The target is a DUF1934 domain-containing protein from Bhargavaea, possibly just one domain of it. Its site spans several strands and neighbouring loops, mixing aromatic and aliphatic side chains with charged and polar ones.

Target sequence: MNGGIQMNIPEEGRAVSIRLVTTVRQPGEKPFRNFIRAEGQLIEKAGKTYLSFKETADGQEIRTMVRLGHEEGLIMRNGDVSMRLPLVPGERREGRYGNGSMDLPLTVKTDSVRYEPGSQGRFAAAYDLLSGSETVGTYDVEFIYSEGKA

The binder is a 124-residue nanobody, starting from this sequence: QVQLVESGGGLVQAGDSLRVSCAGSGFDMSMYSTGWFRQAPGKEREFVASIPLGGLIFYADSVRGRFTISRDNAESMMYLQMNSLKPEDTAVYYCAAGSPLIRRIGNVKSWDYWGQGTQVTVSS

Folding the sequences together gives this model.
């Protein structure tokens, strides 16, 4: 335990700056892109690596947590609603979107994940979200993070 | 019954700022996609900005960097802050609401509920 010295690192993880680019493709539409810059933490717990950050939108805080993996990942977002997207290439996995009163099951069809660890690291995923048999959209997400300043 | 009512439109000069508001009732705004469209004279209604579920915010290229969409789900209010206004921003601005998992964000037909609109006029 490094309790007193690096309270930030052992208890909160390592501080990182984060850029997130999300591209959404839907039939008959040109692609939509969203760009987020945030400060957060790179956390290692139980042999797994997580990226955690908060953003303020619409007067609420949304907390995003991403499990970074070479062969799979998981995106979780929590605000007024919660979203959980397992990212397992080659598989159709059950995701969730809702607030406890209304929950919408999703199917997450992941084409690829790629994780490049390091003090400047990158996690990217390509997946489709489906509701029943219908595609809601095709998503590309790219999380780029940097520990501290060089 | 889902209802949307816009307010805050008006006449401003180029370069001014203006904020329009959308009051929602009869639904839980946090569980809907909501957004702004606009219709200039003689033109079709076009996408301006949206907040689909998942917290991702999208803007039309023509307003990115100048307009800011926001929502207060607890008060059932949505806003569009319009800065650096140009004469080509002159239009009736409509708020809209639709499916939590909206499939064609920029398509008018994908949105189920509409307000009456509020006029924004930007003089040169």

Numbering is sequential along each chain rather than by an antibody scheme, and all mutations are in the binder. Every structure and binding outcome here comes from computation, not experiment. The starting design is our initial running best.

Binder L53, in CDR2, packs against target Y97. So if I introduce L53S, does binding go down?

Prediction: Yes, it drops sharply, and no reliable bound structure emerges. Serine is probably too small and polar to replace leucine against an aromatic ring.

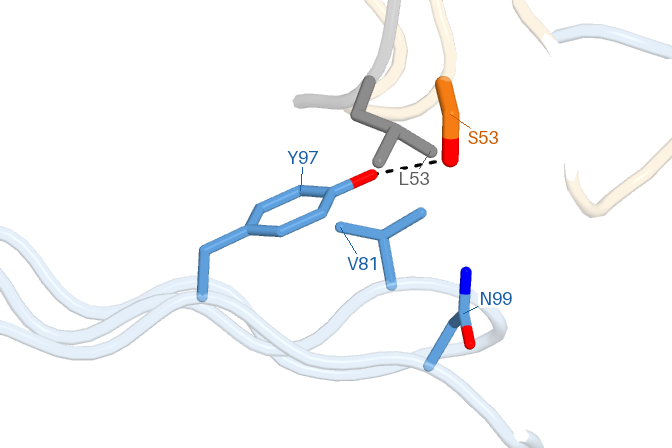
L53S beside target V81, Y97 and N99, with the old side chain gray, the new one orange and target residues blue. The close-ups each come from a single predicted structure, whose polar contacts are dashed; the text counts only contacts that most of the models share.

In CDR1, M31 lies against target V81, G98, N99 and M102. Is binding preserved, improved, or reduced following M31T?

Prediction: Greatly reduced. Threonine only grazes target N99, S101 and M102, and hydrogen bonds from binder D28 to target N99 and binder N73 to target D80 disappear. A short, branched side chain seems unable to match methionine's reach.

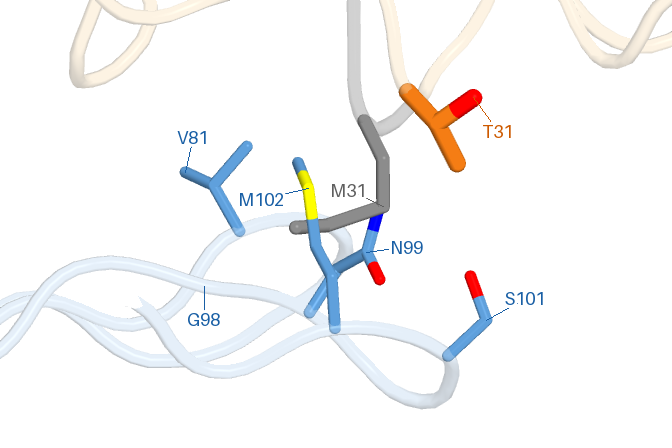
M31T with target V81, G98, N99, S101 and M102.

Take L53 again, on target Y97, and G106 in CDR3, whose backbone hydrogen-bonds to target E29. Suppose L53Y+G106R were present. Would the binder become poorer?

Prediction: Yes, much poorer, with no dependable placement on the target. Both mutations add bulk and could crowd the interface, but we cannot divide the blame.

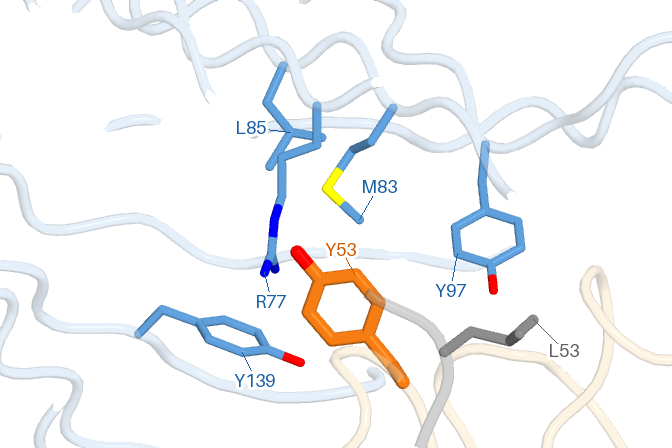
L53Y among target R77, M83, L85, Y97 and Y139.

L101, in CDR3, rests on target L106 and V136. Could you check whether L101F gives the target a stronger partner than the running best?

Prediction: Yes, a stronger partner. Phenylalanine keeps both contacts and adds target Y97, L104 and S131, so the larger ring appears to fill this mostly hydrophobic patch more fully. The running best now carries L101F.

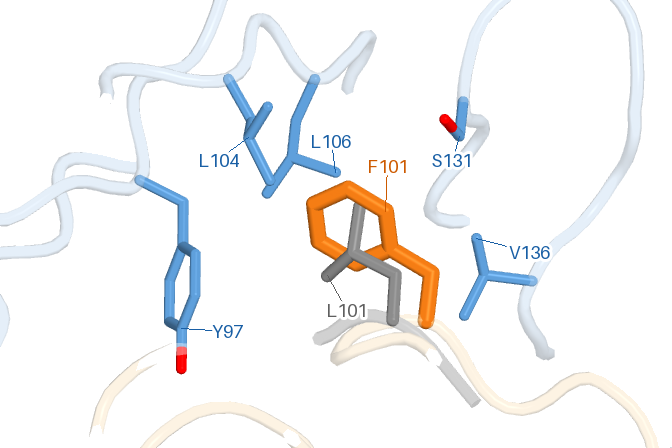
L101F with target Y97, L104, L106, S131 and V136.

G55, in CDR2, just brushes target D58. Does G55D strengthen the binder's hold?

Prediction: No, binding gets weaker. Aspartate packs on target I62 and binder S30 gains a hydrogen bond to target N99, but binder G54 loses its bond to target R77, and binder M31 leaves target V81. Replacing glycine may strain the loop, and an acid near target D58 may be unwelcome.

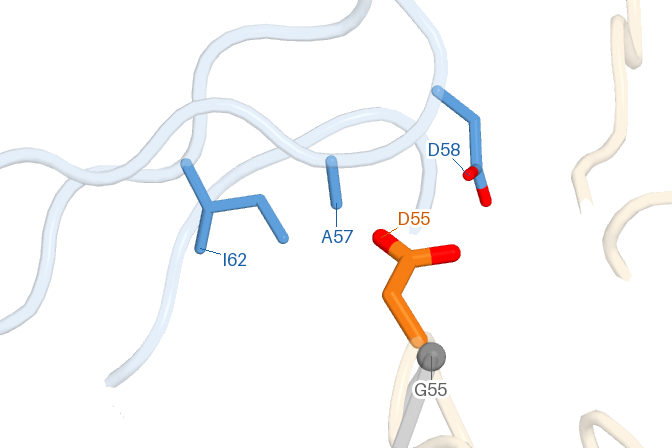
G55D near target A57, D58 and I62.

Back to G106 and its backbone bond to target E29. May I ask whether G106D is bad news for binding?

Prediction: Yes, very bad news, and the bound arrangement becomes uncertain. There may be little room for a side chain here, and a negative charge beside the target's glutamate could add to the cost.

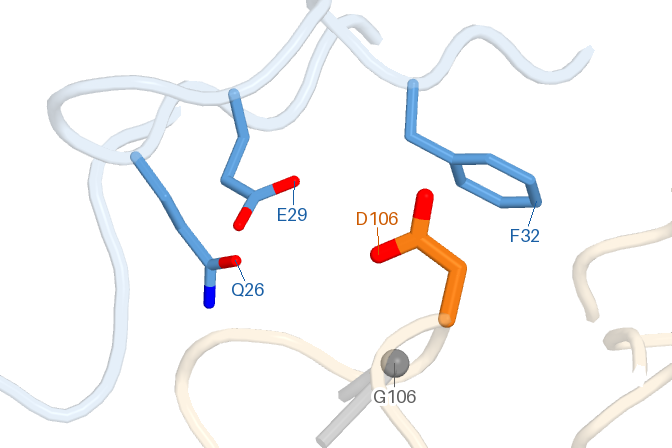
G106D beside target Q26, E29 and F32.

D28, in CDR1, hydrogen-bonds to target N99, while P100, in CDR3, packs on target Y97 and L104. If I introduce D28N+P100W, does binding go down?

Prediction: Yes, it falls steeply, leaving no trustworthy model of the complex. Swapping a compact, rigid proline for tryptophan could disrupt CDR3, though the loss of charge at binder position 28 may also matter.

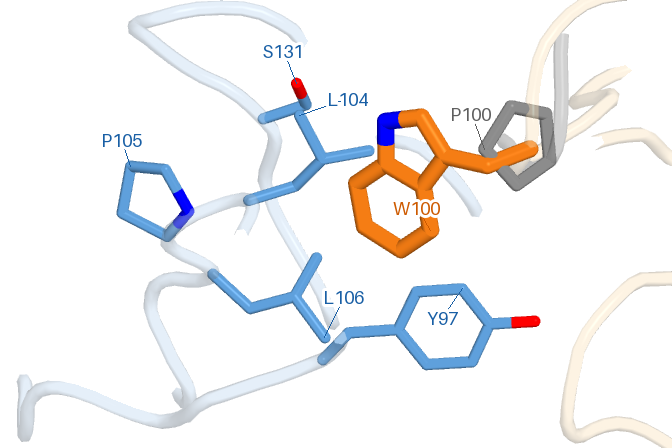
P100W, laid onto the earlier design's pose, with target Y97, L104, P105, L106 and S131.

M31 now touches target V81, Y97, G98, N99, M102 and L104, and the backbone of G54 in CDR2 bonds to target R77 and Y97. Is binding preserved, improved, or reduced after M31Q+G54S?

Prediction: Heavily reduced, with no credible binding position. Glutamine brings a polar amide to a largely nonpolar patch, and serine may hinder a backbone shape that glycine allows. Either or both could be responsible.

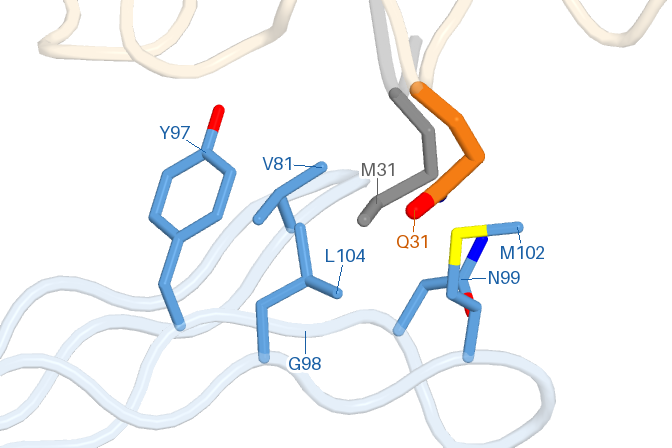
M31Q, superimposed on the earlier design's pose, with target V81, Y97, G98, N99, M102 and L104.

L56, in CDR2, packs on target N34. R104, in CDR3, lies along target E29 and hydrogen-bonds to the backbone of target P27. Suppose L56Q+R104G were present. Would we have a poorer binder?

Prediction: Yes, a far poorer one, whose position on the target is unresolved. Glycine removes arginine's reach and charge, while glutamine makes a nonpolar contact polar. This design cannot separate their effects.

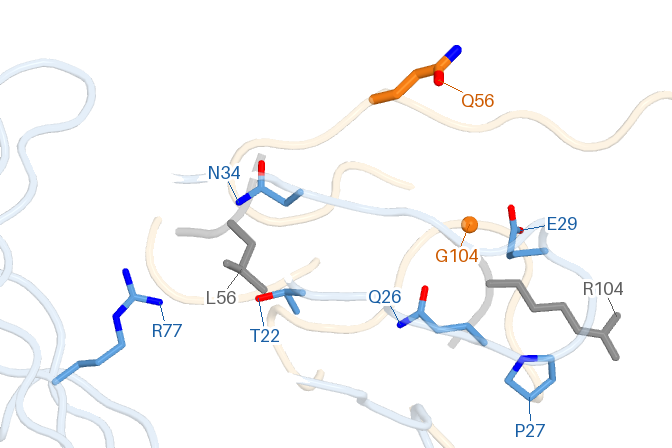
L56Q+R104G with target T22, Q26, P27, E29, N34 and R77.

S30, in CDR1, makes only glancing contact with target D80, V81, Y97 and N99. Would S30G give the target a stronger partner?

Prediction: No, a much weaker one. Glycine still skims target V81 and Y97, but binder M31 comes off target V81 and binder N73 loses its bond to target D80. Serine's own contacts hardly explain so large a loss; perhaps glycine loosens the loop that positions M31.

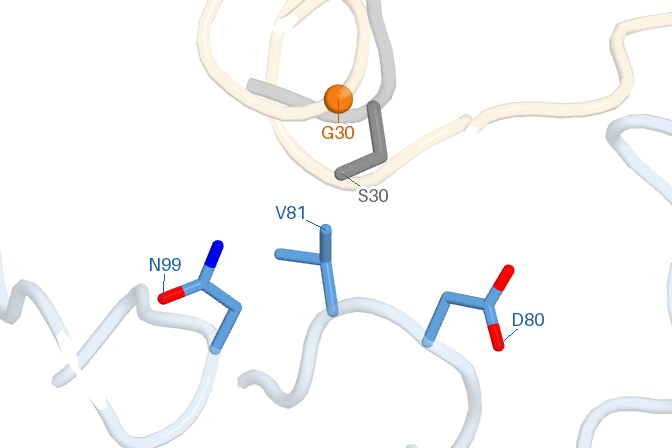
S30G near target D80, V81 and N99.

Now pair lightly touching S30 with F101, which packs on target Y97, L104, L106, S131 and V136. Does S30G+F101H strengthen the binder's grip?

Prediction: No, binding gets far weaker. The glycine backbone bonds to target Y97, and histidine bonds to and packs on target S131, but the ring's other packing is gone. That looks like a poor trade, although S30G alone already causes a large loss, so histidine's share is unknown.

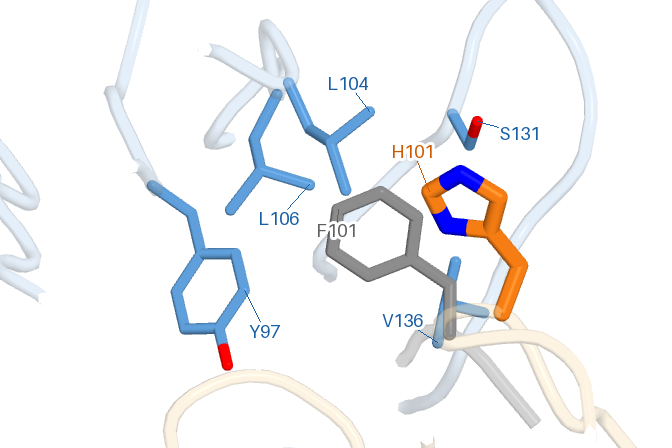
F101H with target Y97, L104, L106, S131 and V136.

Consider P100 by itself, seated against target Y97 and L104. Is P100R bad news for binding?

Prediction: Yes, seriously bad news, and no convincing complex forms. A long, charged side chain probably suits these hydrophobic neighbours poorly, and the loop gives up proline's rigidity.

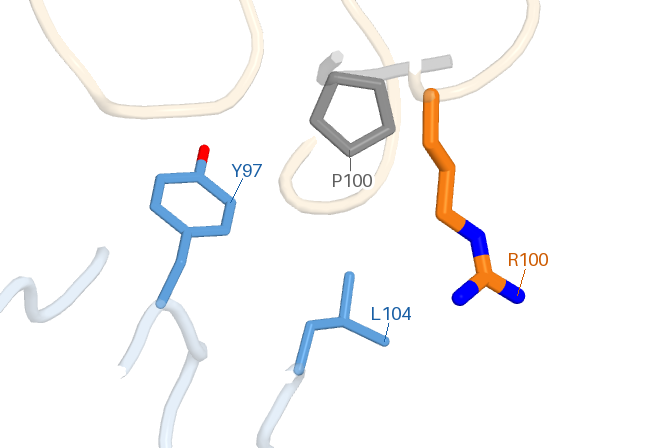
P100R beside target Y97 and L104.

G106 meets target E29 through its backbone. So if I introduce the uncharged G106T, does binding go down?

Prediction: Yes, it drops a long way. Threonine keeps the backbone bond, adds another to target E29 and packs on target E29 and F32. Yet binder F58 loses target R33, and binder M31 loses target V81. As aspartate also fares badly, a side chain here may shift the whole binder, outweighing local gains.

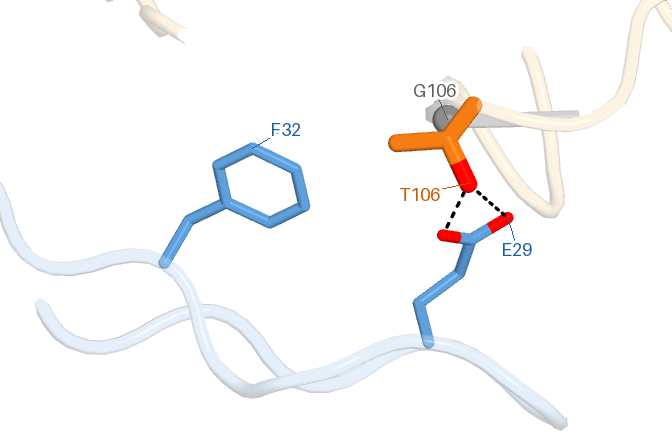
G106T with target E29 and F32.

In CDR2, P52 has no consistent target contact, whereas F58 packs on target V24, F32, R33 and N34. Is binding preserved, improved, or reduced following P52F+F58L?

Prediction: Improved. F52 lightly touches target Q26, V136 and Y139, L58 packs only on target F32, and binder R103 picks up target T135. These contacts do not clearly explain the gain. CDR2 may settle more comfortably, but neither mutation can be credited alone. Both join L101F in the running best.

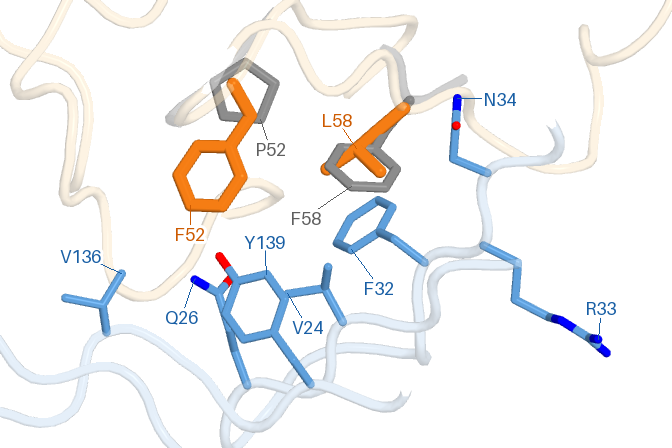
P52F+F58L with target V24, Q26, F32, R33, N34, V136 and Y139.

I51, also in CDR2, packs against target D58. Suppose I51K were present. Would the binder become poorer?

Prediction: Yes, poorer. Lysine keeps that packing and forms salt bridges with target D58 and D80, but binder G54 loses its backbone bond to target Y97. The charge pairs may not repay the cost of shedding water and disturbing the loop.

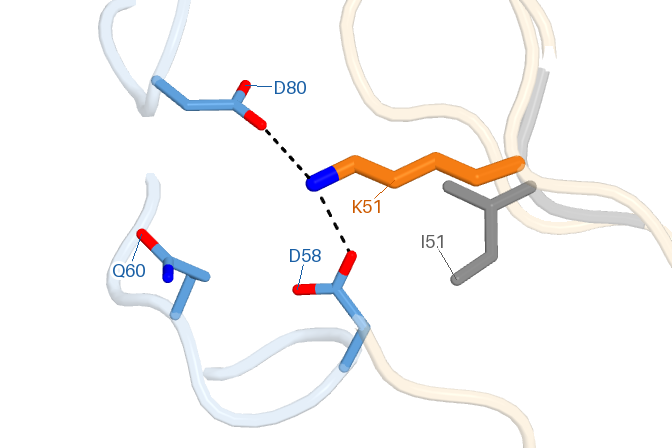
I51K near target D58, Q60 and D80.

Y59, further along CDR2, scarcely reaches target F32. Can you tell whether Y59M makes a stronger partner than the running best?

Prediction: No, a roughly equivalent one. Methionine is just as peripheral, which may explain the tolerance, even though binder F101 loses target Y97 and binder R104 loses its bond to target P27. The running best keeps Y59.

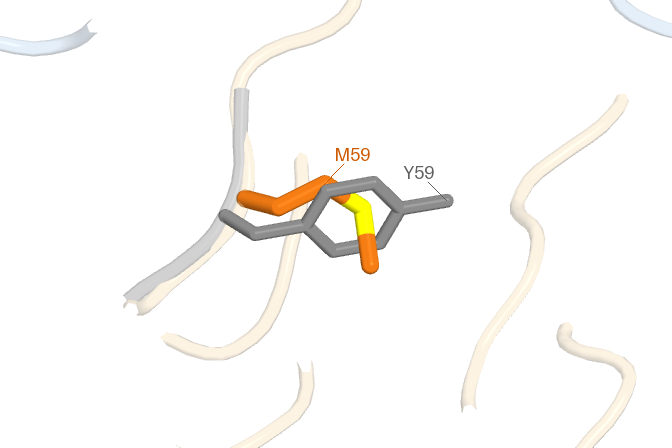
Y59M, with no target residue near enough to be drawn.

Return to R104, which packs on target E29 and bonds to the backbone of target P27. Does R104D strengthen the binder's hold?

Prediction: No, binding gets much weaker. Aspartate still lies against target E29, putting two negative charges together, and the bond to P27 goes. Binder L53 gains target Y139, but binder G54 loses its bond to target R77. Losing arginine may hurt in itself, with repulsion likely adding to it.

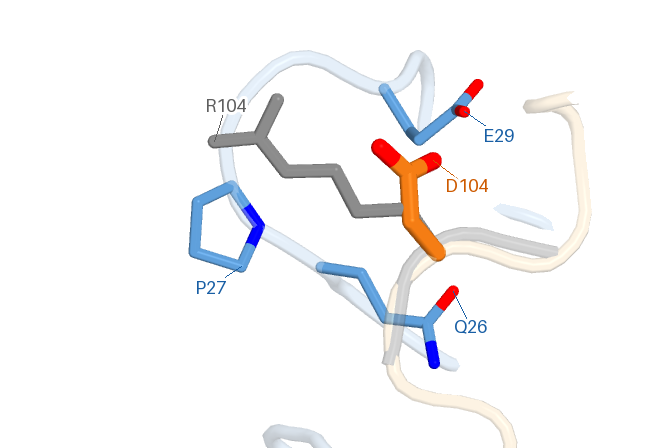
R104D beside target Q26, P27 and E29.

With P52F+F58L in place, P100 still packs on target Y97 and L104. Is P100R bad news for binding in this setting?

Prediction: Yes, it is bad news, though less severe than before. Arginine finds no lasting target contact. Binder F52 packs on target V136, but binder F101 loses target Y97 and binder R103 loses target T135, suggesting that proline helps position its CDR3 neighbours.

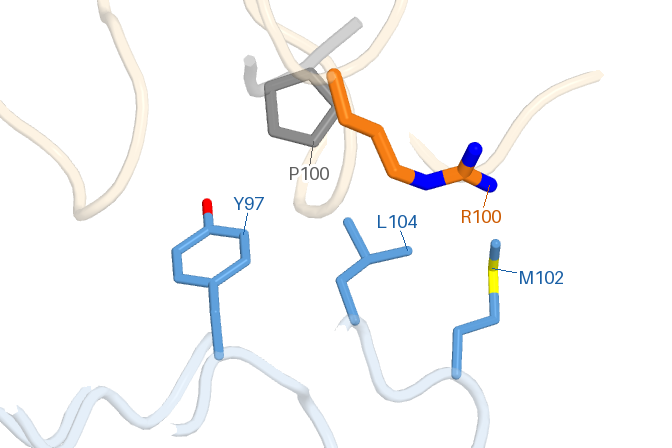
P100R with target Y97, M102 and L104.

The overall best design is P52F+F58L+L101F, predicted to bind far better than the start, with a confidently modelled interface.

Final sequence: QVQLVESGGGLVQAGDSLRVSCAGSGFDMSMYSTGWFRQAPGKEREFVASIFLGGLILYADSVRGRFTISRDNAESMMYLQMNSLKPEDTAVYYCAAGSPFIRRIGNVKSWDYWGQGTQVTVSS

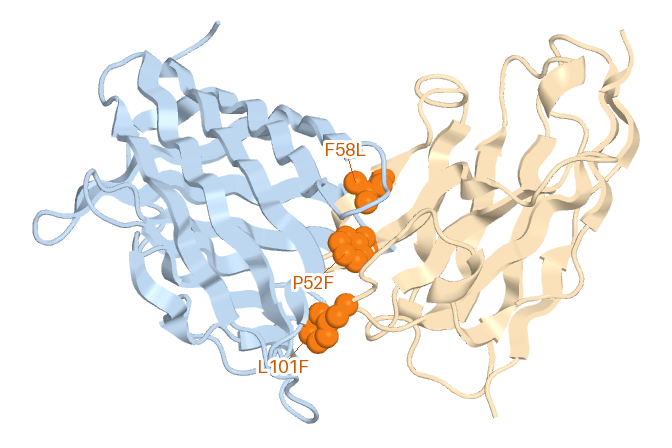
The whole final complex, with the target pale blue, the binder pale orange and the side chains that differ from the start as orange spheres.

So what does this target want from a binder? The predictions favor hydrophobic cover around target Y97, L104 and L106: a long, nonpolar methionine at binder position 31, leucine at 53, compact proline at 100 and phenylalanine at 101. They also favor binder F52 and L58 as a pair, with the leucine on target F32.

Along the target stretch from Q26 to E29, the modelled interface relies on backbone hydrogen bonds from CDR3, with arginine preferred at binder position 104 and glycine at 106. Binder G54 bonds to target R77 and Y97, and the predictions favor keeping S30, I51 and G55 nearby. Binder salt bridges from D61 to target K30, R71 to target D58 and R103 to target E134 complete the model, though no design tests them directly. Binder position 59 tolerates methionine.

The predictions argue against shortening the side chains at binder positions 31 and 53, placing acids near target E29 or D58, and replacing binder P100 or G106. They also counsel caution about new local contacts: an added salt bridge or hydrogen bond can come with weaker predicted binding when established contacts give way elsewhere.